# Substitutions in a minibinder against the protease Prp

The target is the ribosomal processing cysteine protease Prp from Eubacteriaceae: MITCNFQREDGMIKSLVVNGHSGYDDIGKDIVCAAVSTLTISAINGLLEYVKLEFYYKVNEDGFLEFRIPEIYDDKQFTKAKAILETLYLGLKSIEKEYESYVKVVG

The starting design is a 64-residue minibinder: MIYYLDDEVIEEFKELIEDLVVKRALEYIEKLSDEDVEELKEAVEEFVKNAKKNAENFAKLPLG

Here is the predicted structure of the unmutated complex.
């Protein structure tokens, strides 16, 4: 099971920790694991390259991913980051709903 | 970690991304109010573009 743990402050997503393996299928066939990776990396890319936000993130080969969002003072950056992060959350919730035994979203 | 996928599951994976992610994100955009929307729409569309690109060209990529 993959666990996606979001933490929020005042409704704003401030961090995500992704742990575990889905166990849906073998390596090379695990579309659930691929979908979680695709969404999380796409969000990090959007925050780095589109929002141009500097933030802490860590990813390793064991399916671990973590990021932490700093305080954002620019209104346009804040709006863009919030939109990306909430869309990430909704996408992961959709995967959780379809693959309940393999993905859990908390927060 | 990013996995690359065997050819036999690529179409199922693309359908998963389209149905559970892309369509949901576009529905979210439609529900946003018009007054605050342009920055929100651009951000969500960028996320969708990245997800489609990553799904279409799924391969083992180093992260960072």
């Amino acid at each position: 099971m993959i666990t996606c743990n979001f933490q929020r402050e005042d409704g704003m997503i401030k961090s995500l920790v992704v742990n575990g393996h889905s166990g849906y299928d073998d390596i090379g066939k695990d579309i659930v694991c691929a979908a979680v990776s695709t969404l999380t990396i796409s969000a990090i890319n959007g925050l780095l390259e589109y929002v141009k936000l500097e933030f802490y993130y860590k990813v390793n080969e064991d399916g671990f991913l973590e990021f932490r969002i700093p305080e954002i003072y620019d209104d346009k950056q804040f709006t863009k980051a919030k939109a990306i992060l909430e869309t990430l959350y909704l996408g992961l919730k959709s995967i959780e709903k379809e693959y309940e035994s393999y993905v859990k979203v908390v927060g | 970690m990013i996995y690359y996928l065997d050819d036999e599951v690529i179409e199922e994976f693309k359908e998963l991304i389209e149905d559970l992610v892309v369509k949901r994100a576009l529905e979210y955009i439609e529900k946003l109010s018009d007054e605050d929307v342009e920055e929100l729409k651009e951000a969500v569309e960028e996320f969708v573009k990245n997800a489609k690109k990553n799904a279409e060209n799924f391969a083992k990529l180093p992260l960072g």

The site is largely helical. The binder's N-terminal loop and first helix cover target Gly28, Lys29, Ile31, Ala34 and Ala35, and that helix also reaches target Leu90, Glu98 and Tyr99. The second helix meets target Ser42, Tyr50, Lys76 and a mostly nonpolar patch around Leu39, Ala43 and Leu88. All structures and binding changes described here are computed predictions, not observations. Residues belong to the binder unless marked as the target's.

Mutant 1. With Asp6Ser, Glu12Lys and Phe47Asn, predicted affinity is diminished versus the starting design. Originally, Asp6 forms a backbone hydrogen bond with target Gly28, Glu12 lies against target Ile31, and Phe47 covers the nonpolar patch. The mutant cannot be placed reliably, so losing the aromatic ring is only one possible cause.

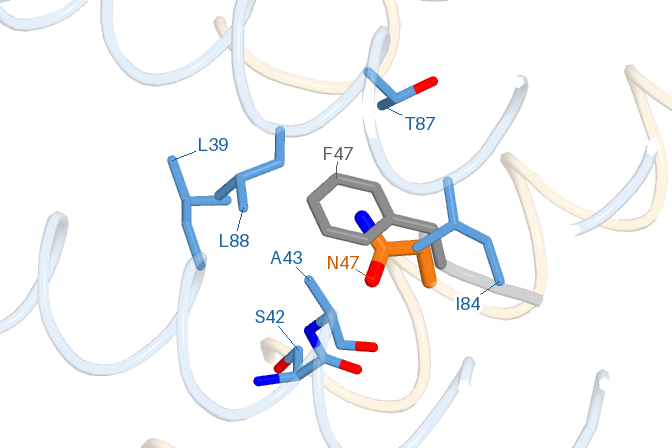
Phe47Asn beside target Leu39, Ala43 and Leu88, with the old side chain gray, the new one orange and target residues blue. These views use one predicted model apiece and draw its polar contacts as dashes; the description keeps to bonds found in a majority of the models.

Mutant 2. For Phe13Tyr with Glu39Gln, computed affinity declines. Phe13 rests on target Ile31, Ala34 and Ala35, while Glu39 forms a salt bridge with target Lys76. The new binding geometry is uncertain, but either a hydroxyl among nonpolar groups or the missing charge could be costly.

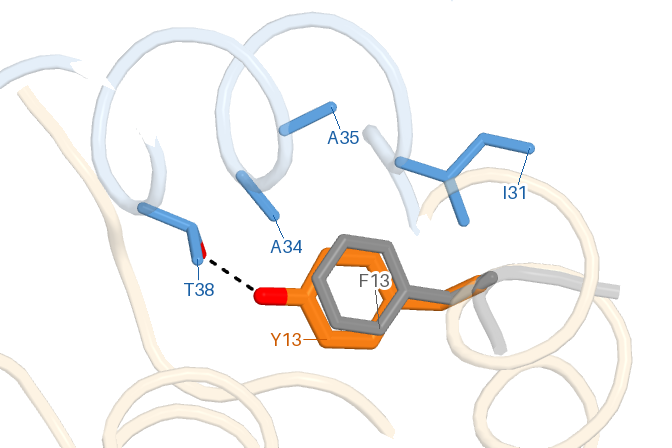
Phe13Tyr with target Ile31, Ala34, Ala35 and Thr38.

Mutant 3. When Tyr3Phe and Phe47Ser are tried, modelled binding drops. Tyr3 originally contacts target Cys33, and no dependable arrangement emerges for the mutant. Phe47Ser is the likelier cause, since a small polar serine cannot cover the surface that phenylalanine does.

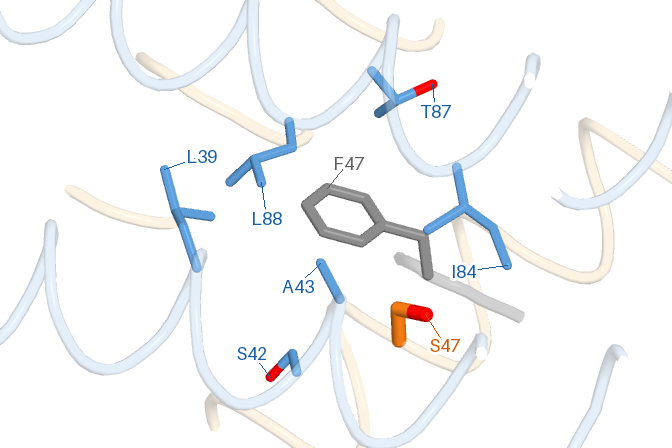
Phe47Ser with target Leu39, Ser42, Ile84 and Leu88.

Mutant 4. With Ala51Ile, predicted affinity improves over the start. In the second helix, Ala51 makes a backbone hydrogen bond to target Ser42, whereas Ile51 only grazes target Thr38 and Ser42. Elsewhere, Ile2 gains target Asp30, and Phe47 exchanges target Leu39 for Ile84. The extra bulk may subtly reseat the binder, as the local contacts do not explain the gain. This becomes the best design so far.

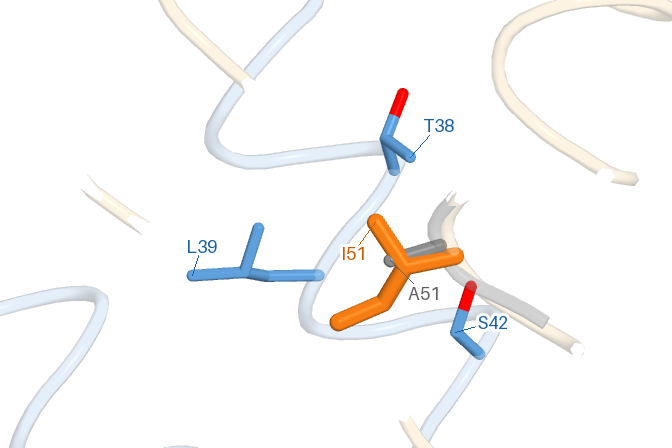
Ala51Ile with target Thr38, Leu39 and Ser42.

Mutant 5. For Leu20Arg with Ile51Tyr, expected affinity declines. Leu20 lies against target Glu98 and Tyr99, with a backbone hydrogen bond to target Ser94. Either larger replacement might crowd the interface, but the complex is too uncertain to tell.

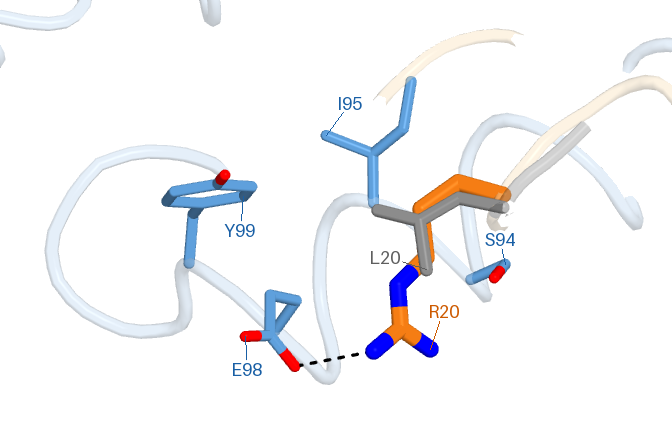
Leu20Arg with target Ser94, Ile95, Glu98 and Tyr99.

Mutant 6. When Leu16Ile, Leu20His and Glu39Asp are tried, modelled binding drops. Ile16 keeps target Ile31 and Tyr99 but loses Ala35, while His20 hydrogen-bonds to target Ser94 and Glu98. The shorter Asp39 gives up the salt bridge to target Lys76. The losses may outweigh the new polar contacts.

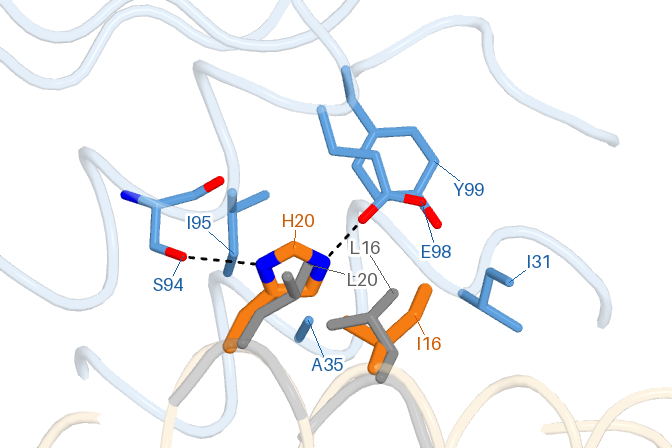
Leu20His and Leu16Ile with target Ile31, Ala35, Ser94, Glu98 and Tyr99.

Mutant 7. With Asp36Leu, predicted affinity is diminished versus the best design so far. Asp36, in the loop between the helices, has no stable partner on the target, and leucine merely brushes target Thr79. Ile2 loses target Asp30 and Cys33, although other contacts form. A largely exposed hydrophobic side chain may suit this loop poorly.

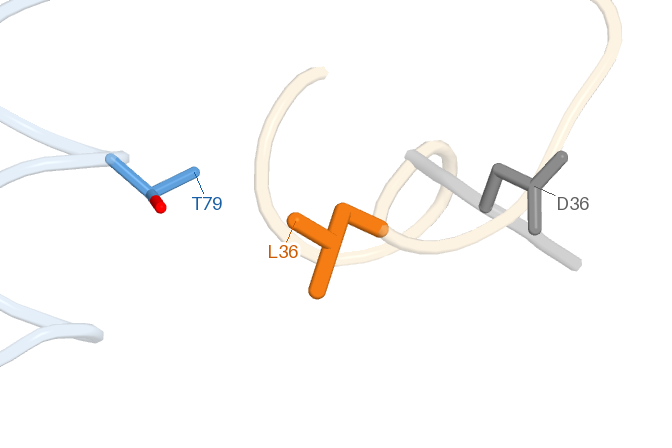
Asp36Leu with target Thr79.

Mutant 8. For Tyr3Phe, computed affinity holds steady. The ring moves from target Glu61 to Cys33 and Ser37, while Ile2 loses target Asp30 and Cys33. The hydroxyl appears dispensable, and mutant 4 remains the best design so far.

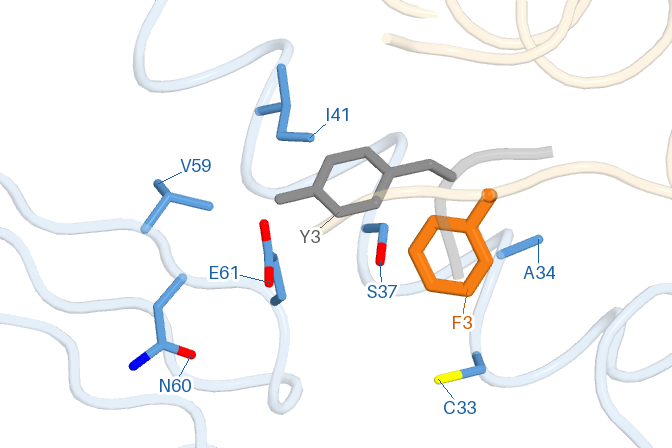
Tyr3Phe with target Cys33, Ser37 and Glu61.

Mutant 9. When Glu39Gln, Glu42Lys and Phe47Trp are tried, modelled binding drops sharply. The substitutions remove the acids that pair with target Lys76 and hydrogen-bond to target Tyr50, and they enlarge the ring on the nonpolar patch. Repulsion from target lysines and crowding are both plausible, but there is no trustworthy structure to distinguish them.

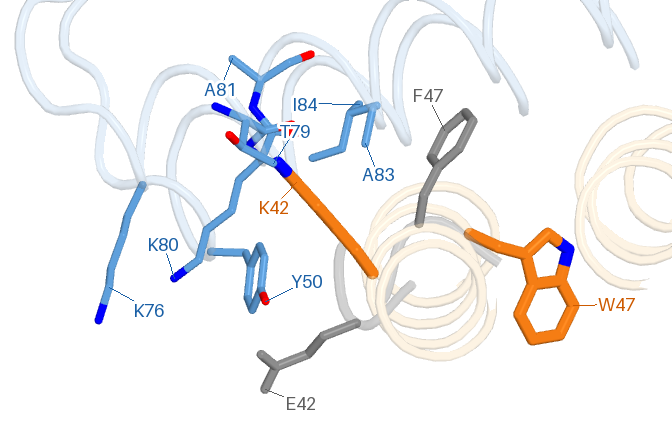
Phe47Trp and Glu42Lys overlaid on the earlier design's pose, with target Tyr50, Lys76, Lys80 and Ile84.

Mutant 10. With Leu16Gln, Leu40Val and Glu42Val, predicted affinity is retained. Gln16 trades nonpolar packing for a hydrogen bond to target Tyr99, and Val40 keeps target Ala83. Val42 still touches target Tyr50 without the hydrogen bond, and the Glu39 salt bridge disappears. Neither lost polar interaction seems essential, though new hydrogen bonds to target Ser42 may compensate. The substitutions are not kept.

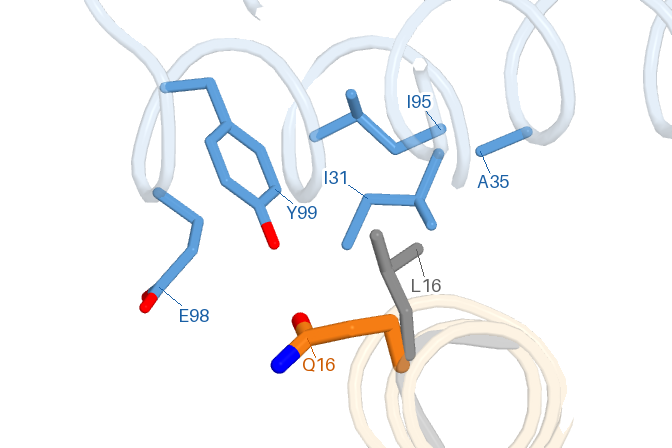
Leu16Gln with target Ile31, Ala35 and Tyr99.

Mutant 11. For Tyr3Phe with Ala55Val, computed affinity improves. Position 3 stays against target Glu61, and position 55 only skims target Thr38 before and after. Met1 gains target Val59, and Ile2 gains a backbone hydrogen bond to target Ser37, while some other contacts lapse. Because Tyr3Phe alone is neutral, Val55 is implicated, by itself or with Phe3, though its contacts do not show why. Both substitutions are carried forward.

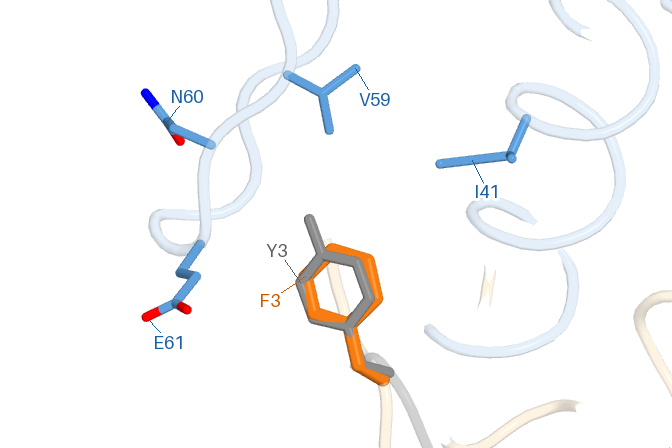
Tyr3Phe with target Ile41, Val59, Asn60 and Glu61.

Mutant 12. When Glu39Asp and Phe47Asn are tried, modelled binding drops steeply. Asp39 loses the salt bridge to target Lys76. Phe47 contacts target Ser42, Ala43, Ile84, Thr87 and Leu88, of which asparagine retains only Ile84. Uncovering this patch probably accounts for much of the loss.

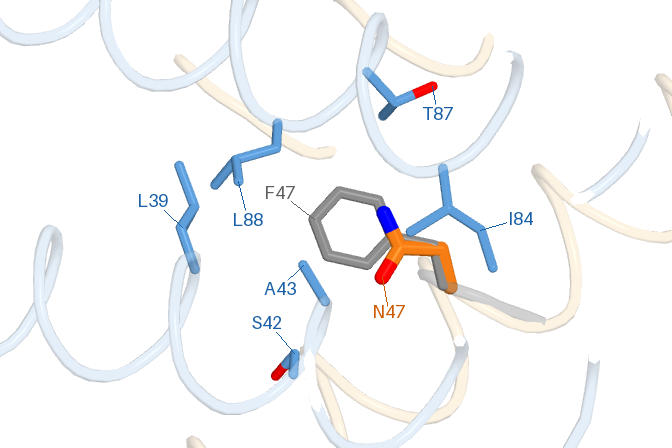
Phe47Asn with target Ser42, Ala43, Ile84, Thr87 and Leu88.

Mutant 13. With Leu20His and Val21Ala, predicted affinity is retained. His20 preserves leucine's packing against target Ile95 and Glu98 and adds hydrogen bonds to target Ser94 and Glu98. Ala21 still reaches target Leu39. The new bonds may only repay the cost of removing water from polar groups, or may offset the smaller alanine. Mutant 11 remains the best design so far.

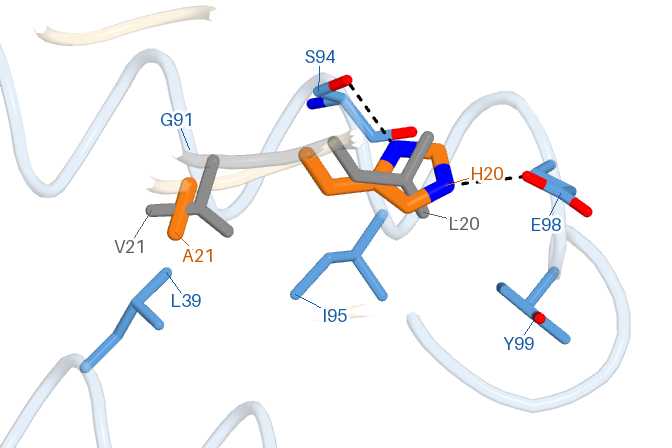
Leu20His and Val21Ala with target Leu39, Ser94, Ile95 and Glu98.

Mutant 14. For Leu20His with Phe47Ser, expected affinity declines greatly. His20 makes the same contacts as in mutant 13, but Ser47 keeps only target Ile84, and the N-terminus loses backbone hydrogen bonds to target Asn60 and Ser37. The comparison points to the missing ring as the main cause.

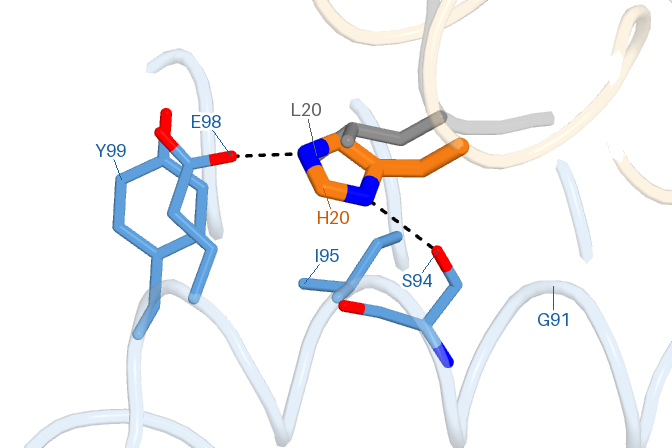
Leu20His with target Ser94, Ile95 and Glu98.

Mutant 15. When Asp36Leu and Asn54Val are tried, modelled binding drops sharply. Position 36 still makes no lasting contact, while position 54 exchanges a hydrogen bond to target Ser42 for packing against target Thr38. Asp36Leu alone costs less in mutant 7, which suggests that the asparagine matters, although the parent designs differ.

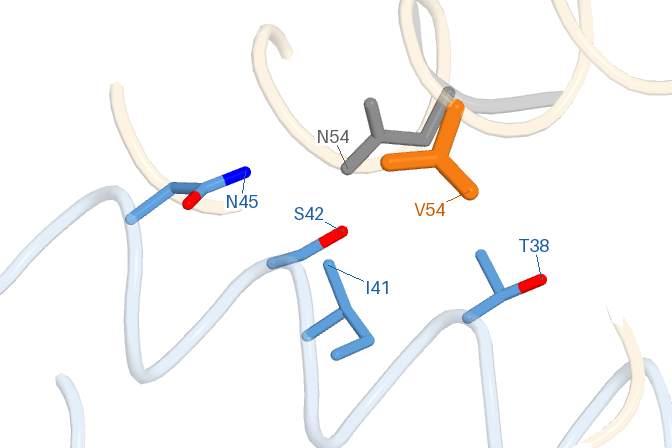
Asn54Val with target Thr38, Ile41, Ser42 and Asn45.

Mutant 16. With Leu40Ala, Phe47Tyr and Leu63Asn, predicted affinity improves over the best design so far. Tyr47 preserves the ring's contacts, adds packing against target Leu39 and hydrogen-bonds to that residue's backbone. Ala40 has only light contact with target Ala83, and Asn63 lets go of target Ile41. Tyrosine is thus the likeliest contributor, though it is not tested alone. All three substitutions are carried forward.

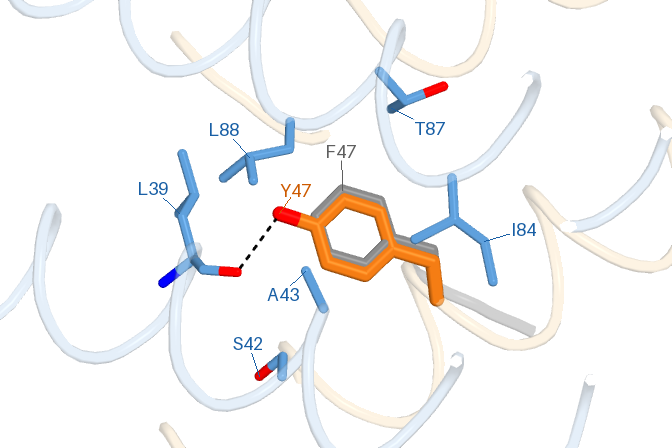
Phe47Tyr with target Leu39, Ala43, Ile84 and Leu88.

Mutant 17. For Glu12Arg with Tyr28Trp, computed affinity improves. In the first helix, Arg12 stays against target Ile31 and adds a hydrogen bond to target Tyr24. Trp28 keeps target Leu90 and extends to Glu86. The greater reach of either side chain could explain the gain, and both are kept.

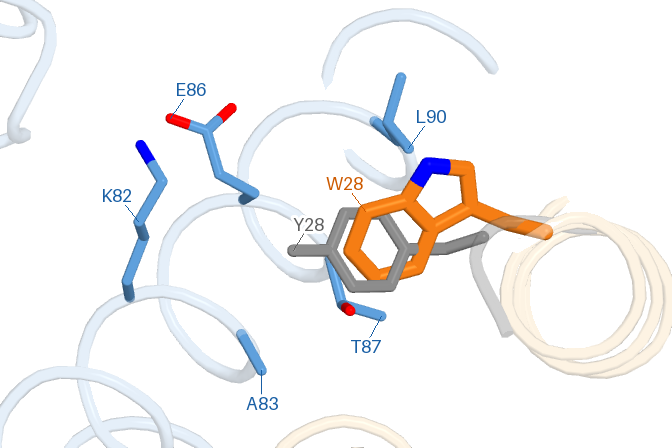
Tyr28Trp with target Ala83, Glu86 and Leu90.

Mutant 17 is the best design overall, with predicted binding far stronger than at the start. It carries Tyr3Phe, Glu12Arg, Tyr28Trp, Leu40Ala, Phe47Tyr, Ala51Ile, Ala55Val and Leu63Asn.

Final sequence: MIFYLDDEVIERFKELIEDLVVKRALEWIEKLSDEDVEEAKEAVEEYVKNIKKNVENFAKLPNG

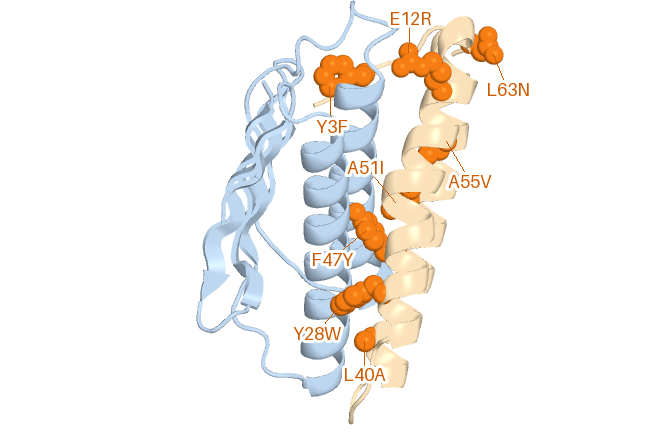
The final complex, with the target pale blue, the binder pale orange and side chains that differ from the start as orange spheres.

Against this target, the predictions favor a six-membered aromatic ring at binder position 47, preferably tyrosine, which both covers the nonpolar patch and bonds to the target's backbone. Further along the second helix, they favor β-branched hydrophobic residues at 51 and 55, and Asn54 as a hydrogen-bonding partner for target Ser42. In the first helix, the favored design keeps Phe13 and Leu16 over target Ile31 and Ala35, flanked by a long hydrogen-bond donor at 12 and a large aromatic at 28, which are supported only as a pair.

Position 3 accepts phenylalanine or tyrosine, and Gln16, His20 and Val42 are tolerated in some combinations, with no net gain from the new hydrogen bonds in those mutants. The predictions disfavor small polar residues at 47 and leucine at loop position 36. Tyr13, Arg20, Trp47, Tyr51, Lys42, Val54 and replacements of Glu39 also warrant caution, although each appears only alongside other substitutions.